Scientist: This site on a DUF1801 domain-containing protein from Ornithinimicrobium mixes exposed aromatic rings with lysines and acidic side chains. How does a minibinder cover the rings while accommodating charges that prefer water?

The target is: MAQEETLSAAEKKAVRERARELKASQKKEKLEQALFAAIEEMPETEQKIARKVHEIVTRVAPQLTAKTWYGMPAYANENGKVVVYFQGASKFEARYSTIGFDEAAQLDEGSMWPTSWALTKLTAADAKRVAGLVRRATGEE

The starting binder, 75 residues long, is: NLEKKMEIIKKMFGGNFDDDDDDDDDDDAELAKIVKDLLVGPSDRSIRKFKKFMRRLPPTLQRFFYRQVKKLKKQ

Modelled complex:
Amino acid sequence: MAQEETLSAAEKKAVRERARELKASQKKEKLEQALFAAIEEMPETEQKIARKVHEIVTRVAPQLTAKTWYGMPAYANENGKVVVYFQGASKFEARYSTIGFDEAAQLDEGSMWPTSWALTKLTAADAKRVAGLVRRATGEE
Amino acid sequence: NLEKKMEIIKKMFGGNFDDDDDDDDDDDAELAKIVKDLLVGPSDRSIRKFKKFMRRLPPTLQRFFYRQVKKLKKQ
């Protein structure tokens, strides 16, 4: 008789939870790999900006899940809603790249606030500004 | 041809989504289906679904996808 056939209800639940955690971890890694693939398709100058944005977001808001959204790097909350995204100029046929915040971003301030910014490069001052915006967007101020 | 148009659509949306994997809603897959239905059978309903979906996107994405659908219809 196999010992595993005598597992308690609590033990079976723990096994199912562990399996669920492993599957979620594998899916998260796959989504992140797709994000990096999307960055690799960009021209070099856009790649540099996108990698810096990725560095900032994953450092400042590690709770967000890195993924792709309509073929661009994006970062979603636990409900699967995109908070911040990077829209590369070349793929989306635009004059400039954009860092944008979607409706889940908590940037509300008074009766009017910006939700997206044009980027042609990312200076150290710009990186600090982006980090501050990401903190606010996730409710950290 | 439709098959070539679907390949272009898949590439626009990041290309490698699994159609049977996900237990969650997939915005990319939903839009791809709406665009397919619009190209195969344009109707008041399919046009309305497309416009309704577009209103949920950032404006620069809206402009981009309207442009792509227009290009695909001309092929």

Colleague: All structures and outcomes here are computed, with no experimental confirmation. Initially, several binder side chains gather around target Y70, while binder helix 4 lies against target F92 and E93. Each mutant is built on and compared with the reference, the best design so far. Edits are always in the binder.

Scientist: What does G14S do? That loop glycine only grazes target G71 and K91.

Colleague: The mutant scores about level with the reference, so glycine stays. Serine brushes target E41 and K91, apparently adding little.

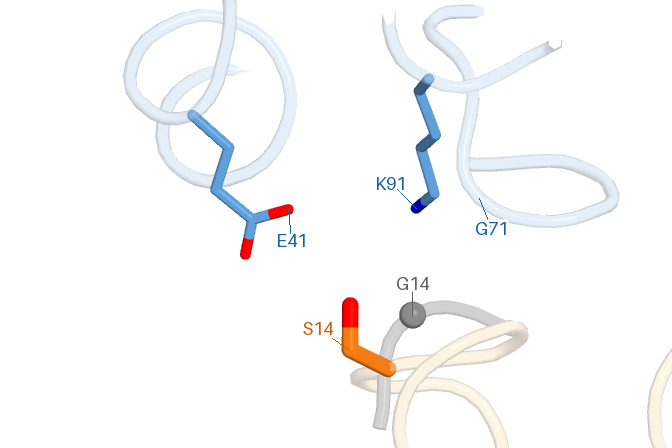
G14S is shown near target E41, G71 and K91, with the old side chain gray, the new one orange and target residues blue. Throughout, dashed lines are the polar contacts of just the one model drawn; the text follows the consensus of the predictions, so the two can differ.

Scientist: And D28S, in helix 2? The aspartate rests against target Y70 and hydrogen-bonds to its backbone.

Colleague: Predicted binding is stronger, and D28S is kept. Serine still touches Y70, while binder D25 takes over the backbone bond and meets target W69. Removing a charge may make this aromatic patch less costly to cover.

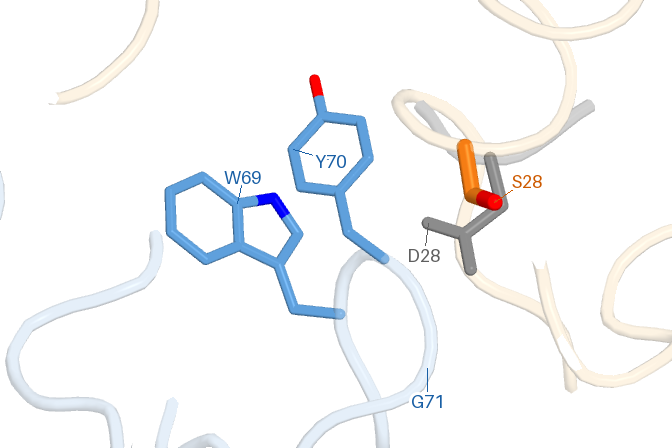
D28S is shown with target W69, Y70 and G71.

Scientist: What about S28W, F53V and F64W together? Binder S28 and F53 touch target Y70, and F64 lies against target F92 and E93.

Colleague: This mutant scores far below the reference and is dropped. It has no reliable placement on the target, so contacts cannot explain the loss or single out an edit.

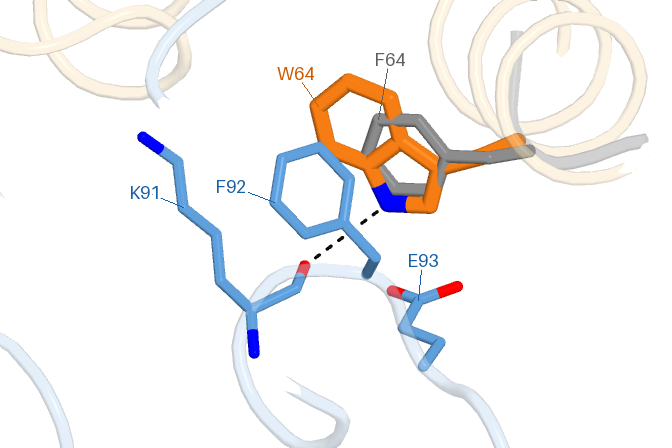
F64W is shown with target K91, F92 and E93.

Scientist: How do G15P, L57V and L61A fare? The glycine has no lasting contact, both leucines touch target Y70, and L61 also reaches target M72 and F92.

Colleague: They are predicted to stabilize the complex, and all are kept. P15 grazes target E41, V57 holds on to Y70, and A61 retains only F92. Smaller side chains may let the surfaces settle together, though the proline could also help by stiffening its loop.

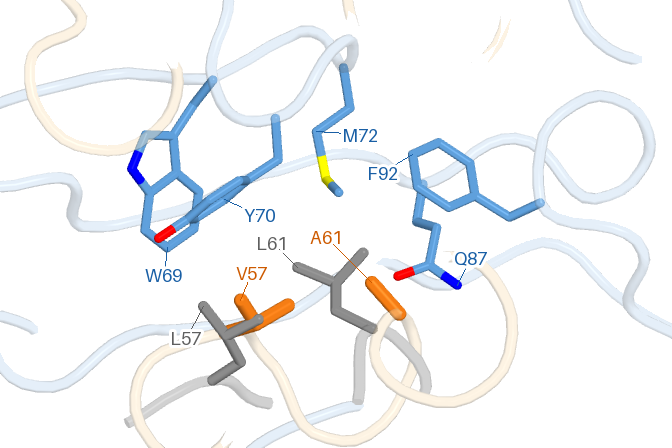
L61A and L57V are shown with target Y70, M72 and F92.

Scientist: Consider S28K, R56M and T60E. Binder S28 bonds to the backbone of target Y70, R56 skims that residue, and loop residue T60 bonds to target Q87 and touches T98.

Colleague: Predicted binding is much weaker, and the reference stands. No dependable bound arrangement emerges. New charges at two contact positions could be responsible, but that is conjecture.

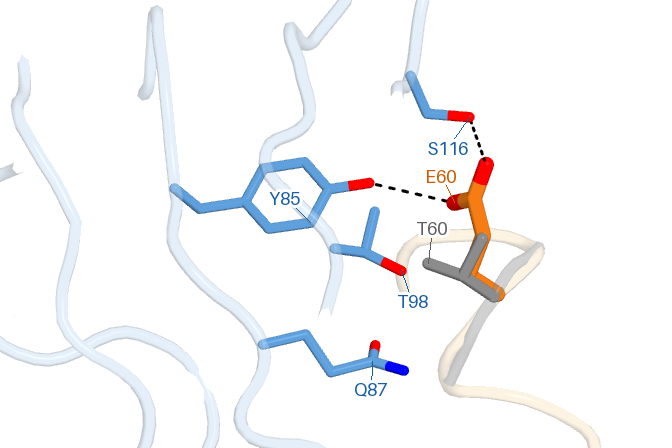
T60E is shown with target Y85, Q87 and T98.

Scientist: Suppose those last two positions get R56K and T60G, along with K70E, a helix 4 position with no regular target partner.

Colleague: Predicted binding is essentially unchanged, so none is adopted. G60 only brushes target Q87, K56 still skims target Y70, and E70 stays free. The threonine's hydrogen bonds seem dispensable.

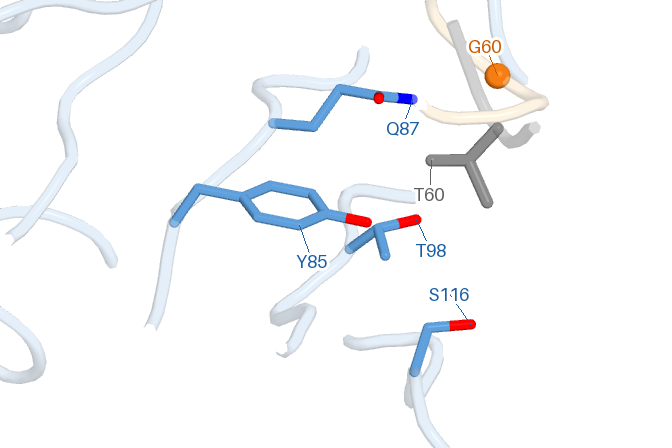
T60G is shown with target Y85, Q87 and T98.

Scientist: What if S28Y alone replaces the serine bonded to the backbone of target Y70?

Colleague: It scores about the same, and serine stays. Tyrosine lies against target Y70 and G71 and bonds to target K91, while binder D27 loses its bond to target W69. Gains and losses may cancel, but a large ring evidently can fit here.

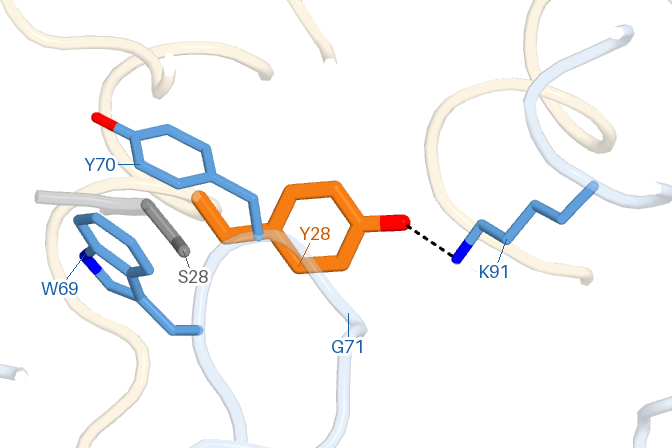
S28Y is shown with target W69, Y70, G71 and K91.

Scientist: Take K11P, D25N and F53Y. Binder K11 forms a salt bridge with target E93, D25 touches target W69, and F53 meets target Y70.

Colleague: The set is predicted to destabilize the complex greatly and is discarded. P11 trades the bridge for a backbone bond to target K91, N25 merely grazes target K67, and Y53 still meets Y70. Proline may distort helix 1, and the lost W69 contact may add to the cost.

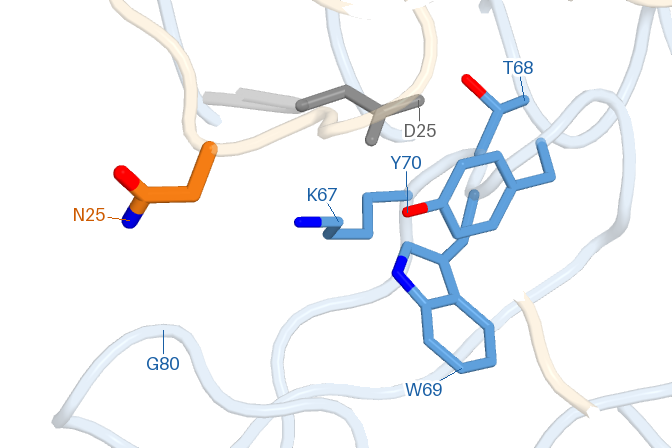
D25N is shown with target K67, T68 and W69.

Scientist: And D25N, again beside target W69, paired with N16I at a loop position lacking a stable contact?

Colleague: The pair scores below the reference and is not kept. Neither new residue holds on to the target, and salt bridges to target E93 and K30 disappear elsewhere. Both mutants containing D25N lose ground, suggesting that the aspartate helps position its loop, although neither isolates it.

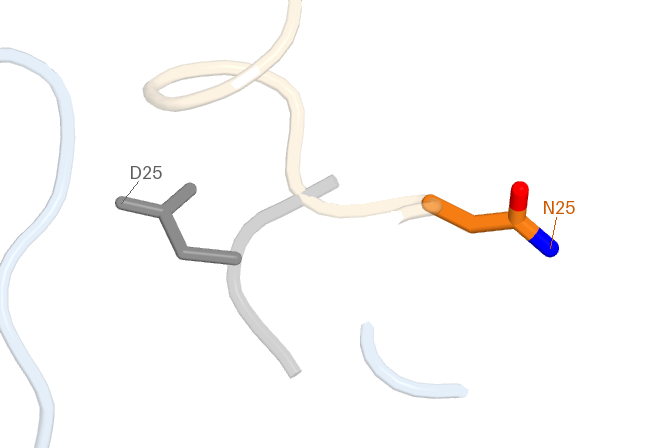
D25N is shown with the old binder laid onto the new pose and no target residue close enough to draw.

Scientist: What comes of K11S, F53H and T60G? The old residues engage target E93, Y70, and Q87 with T98, respectively.

Colleague: Predicted binding is stronger, making this the reference. The backbone of S11 bonds to target K91, H53 both touches and hydrogen-bonds to Y70, and G60 makes only glancing contacts. Binder D26 also gains a salt bridge to target K67. Histidine's polar ring plausibly suits tyrosine, but the credit belongs to the set.

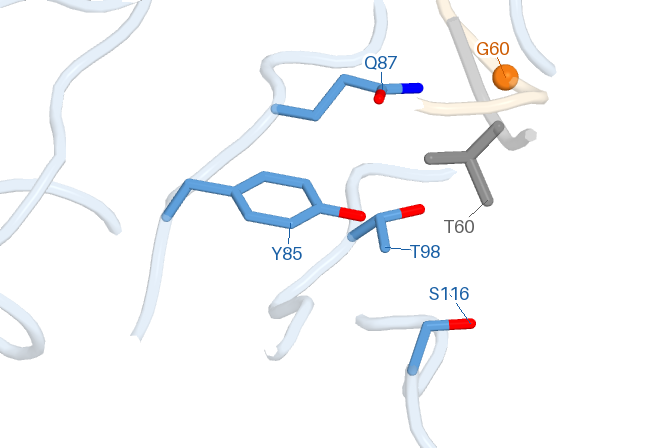
T60G is shown near target Q87, T98 and S116.

Scientist: How about D22E with P58Q? Both are loop positions: D22 has no settled partner, while P58 nestles among target W69, Y70, M72 and Y85.

Colleague: They are predicted to destabilize the complex, so both are dropped. Q58 touches and bonds to Y85 but gives up the other partners, and E22 remains free. A compact proline ring probably fits this nonpolar patch better than a flexible amide.

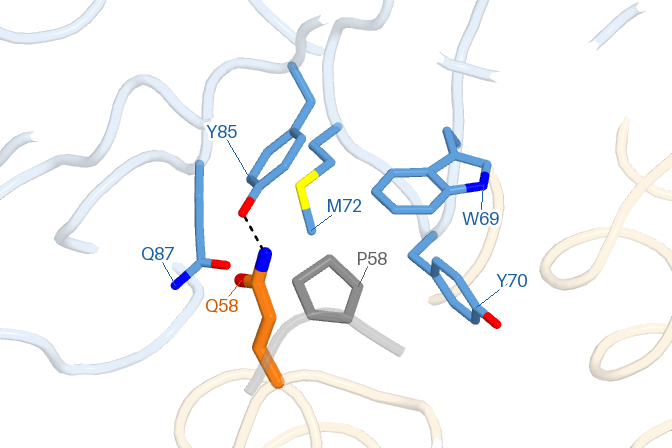
P58Q is shown with target W69, Y70, M72 and Y85.

Scientist: Then D24T and D27R? Binder D24 skims target K27, L31 and K67. Binder D27, in helix 2, touches and bonds to target W69 and Y70, close to target D102.

Colleague: This mutant scores above the reference and replaces it. R27 lies against both aromatic residues, keeps the backbone bond to Y70 and forms a salt bridge with D102, while T24 has no lasting contact. Turning charge repulsion into attraction is the likely benefit.

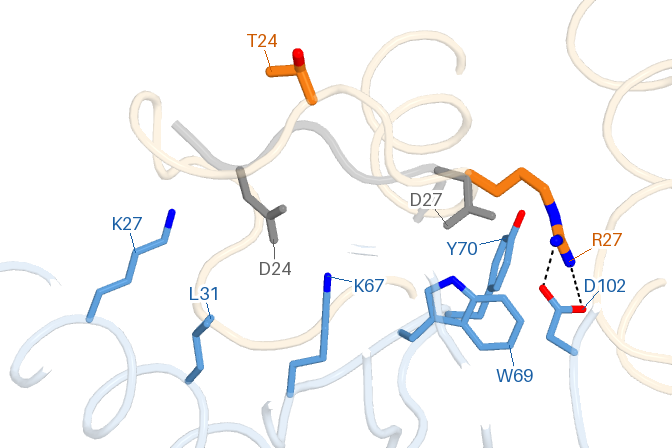
D27R and D24T are shown with target K27, K67, W69, Y70 and D102.

Scientist: What happens with N16Y, R27A and A61S? Binder N16 now touches target K30, R27 has those contacts, and A61 rests on target F92.

Colleague: Predicted binding is weaker, and the reference holds. The binder shifts, with Y16 meeting target Q33, A34 and A37, and S61 adding a bond to target Q87. A27 retains only Y70, so the new contacts may fail to repay the loss of target W69 and D102.

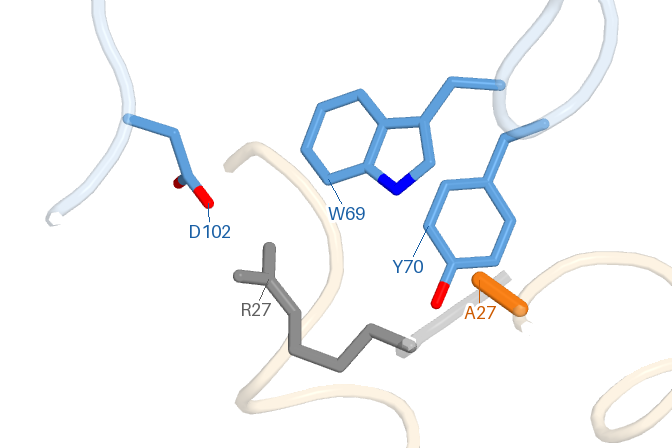
R27A is shown with target W69, Y70 and D102.

Scientist: And R27D alone, restoring aspartate where arginine spans target W69, Y70 and D102?

Colleague: It scores below the reference, so arginine stays. The binder shifts, and D27 bonds to W69 and touches Y70 but has no bridge to D102. This isolates position 27 and supports the idea that its positive charge helps.

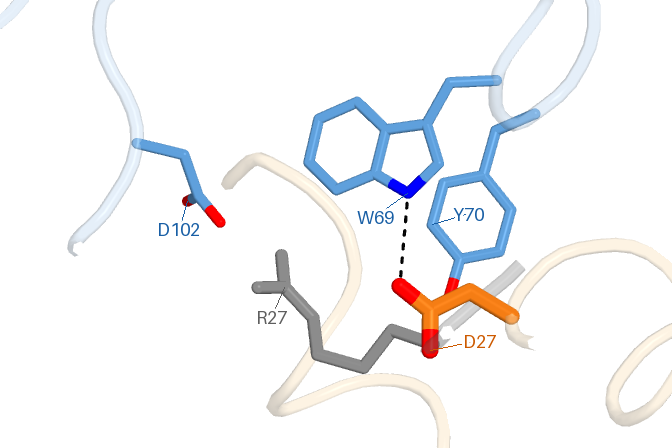
R27D is shown with target W69, Y70 and D102.

Scientist: What of the loop edits G14Y, D22E and V57I? Binder G14 grazes target T68 and G71, D22 brushes target K27, and V57 touches target Y70.

Colleague: Predicted binding is far weaker, and none is retained. I57 keeps Y70, Y14 makes only light contacts, and E22 has no steady partner. The binder moves, and its M12 and F13 lose backbone bonds to target G71 and T68. Serine was tolerated at position 14 in the starting design, so tyrosine's bulk may be the difficulty.

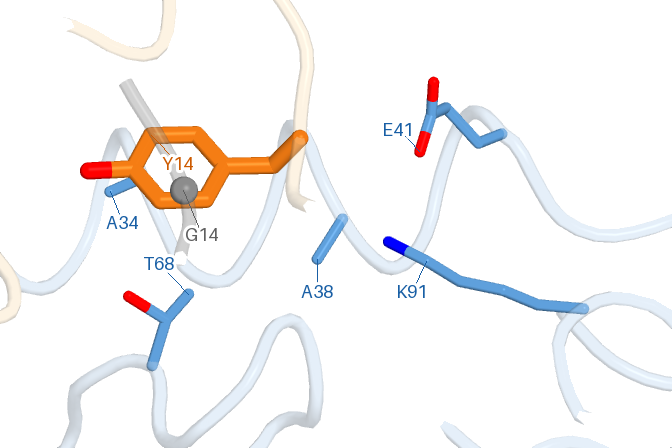
G14Y is shown with target E41, T68 and K91.

Scientist: How do R56K and F64G compare? Binder R56 skims target Y70, and F64 now lies against target K91 and F92.

Colleague: The mutant scores far below the reference and is set aside. K56 still skims Y70, but G64 loses its contacts, and binder R63 loses its salt bridge to target E93. Since R56K appeared in a neutral mutant, F64G is the likelier cause: glycine removes the ring and can loosen a helix.

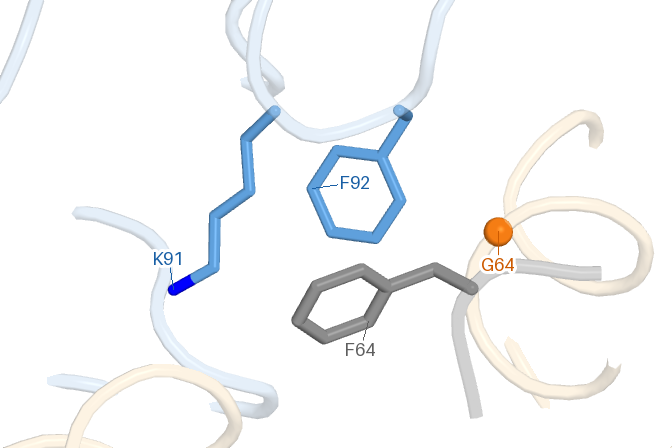
F64G is shown with target K91 and F92.

Scientist: And G14N, D21E and F64I? Binder G14 and F64 sit as before, while the backbone of D21 bonds to target K27.

Colleague: They are predicted to destabilize the complex severely and are rejected. I64 touches target F92 and E93, while N14 and E21 only graze target T68 and K27, respectively. Branched isoleucine may substitute poorly for a flat ring, though either loop edit could contribute.

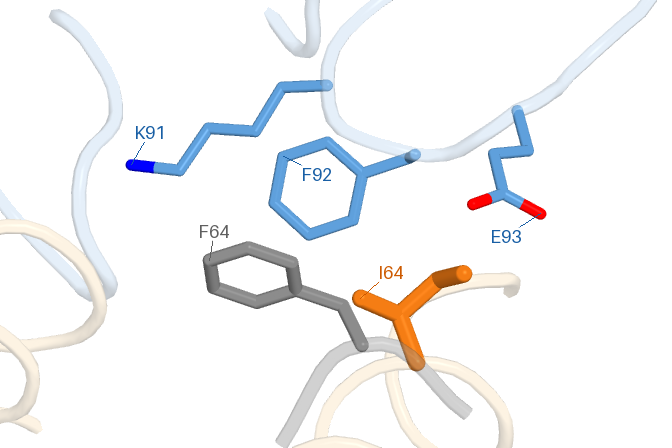
F64I is shown with target K91, F92 and E93.

Scientist: What does K51E do, at a helix 3 position with no persistent target contact?

Colleague: It scores on a par with the reference, and lysine stays. Glutamate finds no partner either, which probably explains why reversing the charge matters so little.

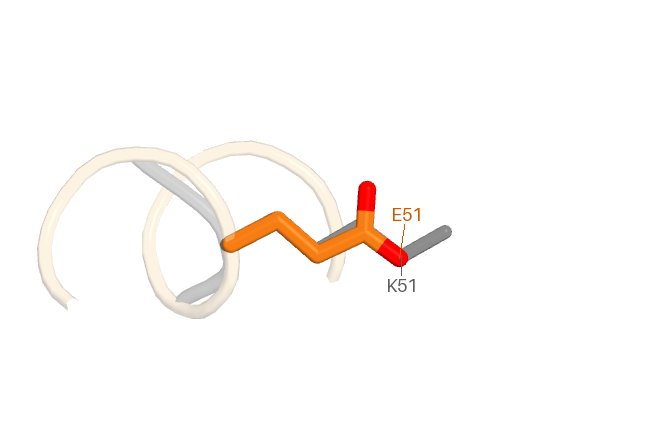
K51E is shown with no target residue near enough to draw.

Scientist: Which design is best overall?

Colleague: The one carrying K11S, G15P, D24T, D27R, D28S, F53H, L57V, T60G and L61A. It scores far above the start, and its interface is predicted with confidence.

Its sequence is: NLEKKMEIIKSMFGPNFDDDDDDTDDRSAELAKIVKDLLVGPSDRSIRKFKKHMRRVPPGAQRFFYRQVKKLKKQ

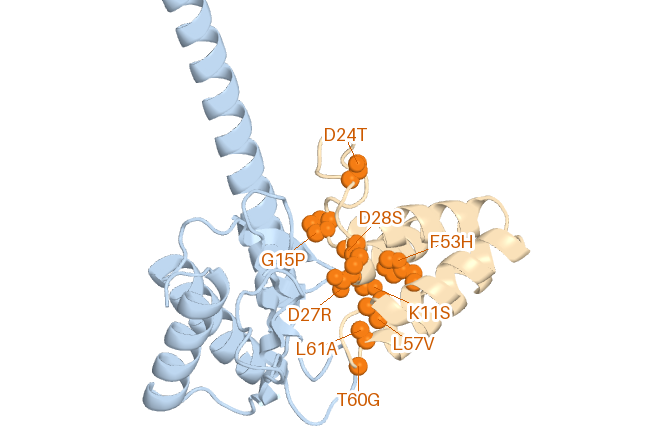
The final complex is shown with the target pale blue, the binder pale orange and side chains that differ from the start as orange spheres.

Scientist: So what does this target want from a binder?

Colleague: The predictions favor surrounding target Y70 with nonpolar binder residues L31, V57 and F65, a polar ring at 53 and an uncharged residue such as serine at 28. Proline at 58 covers the neighboring aromatic patch, while small A61 and aromatic F64 meet target F92. Arginine at 27 suits both the target's rings and its D102.

Around that center, binder D19 and D26 pair with target lysines, binder R63 and R67 pair with target E93, and the end of helix 1 supplies backbone hydrogen bonds.

The predictions argue most directly against aspartate at 27 or 28. Less certainly, because those edits came in groups, they disfavor replacing binder D25, P58 or F64, putting proline at 11, or adding bulk at 14.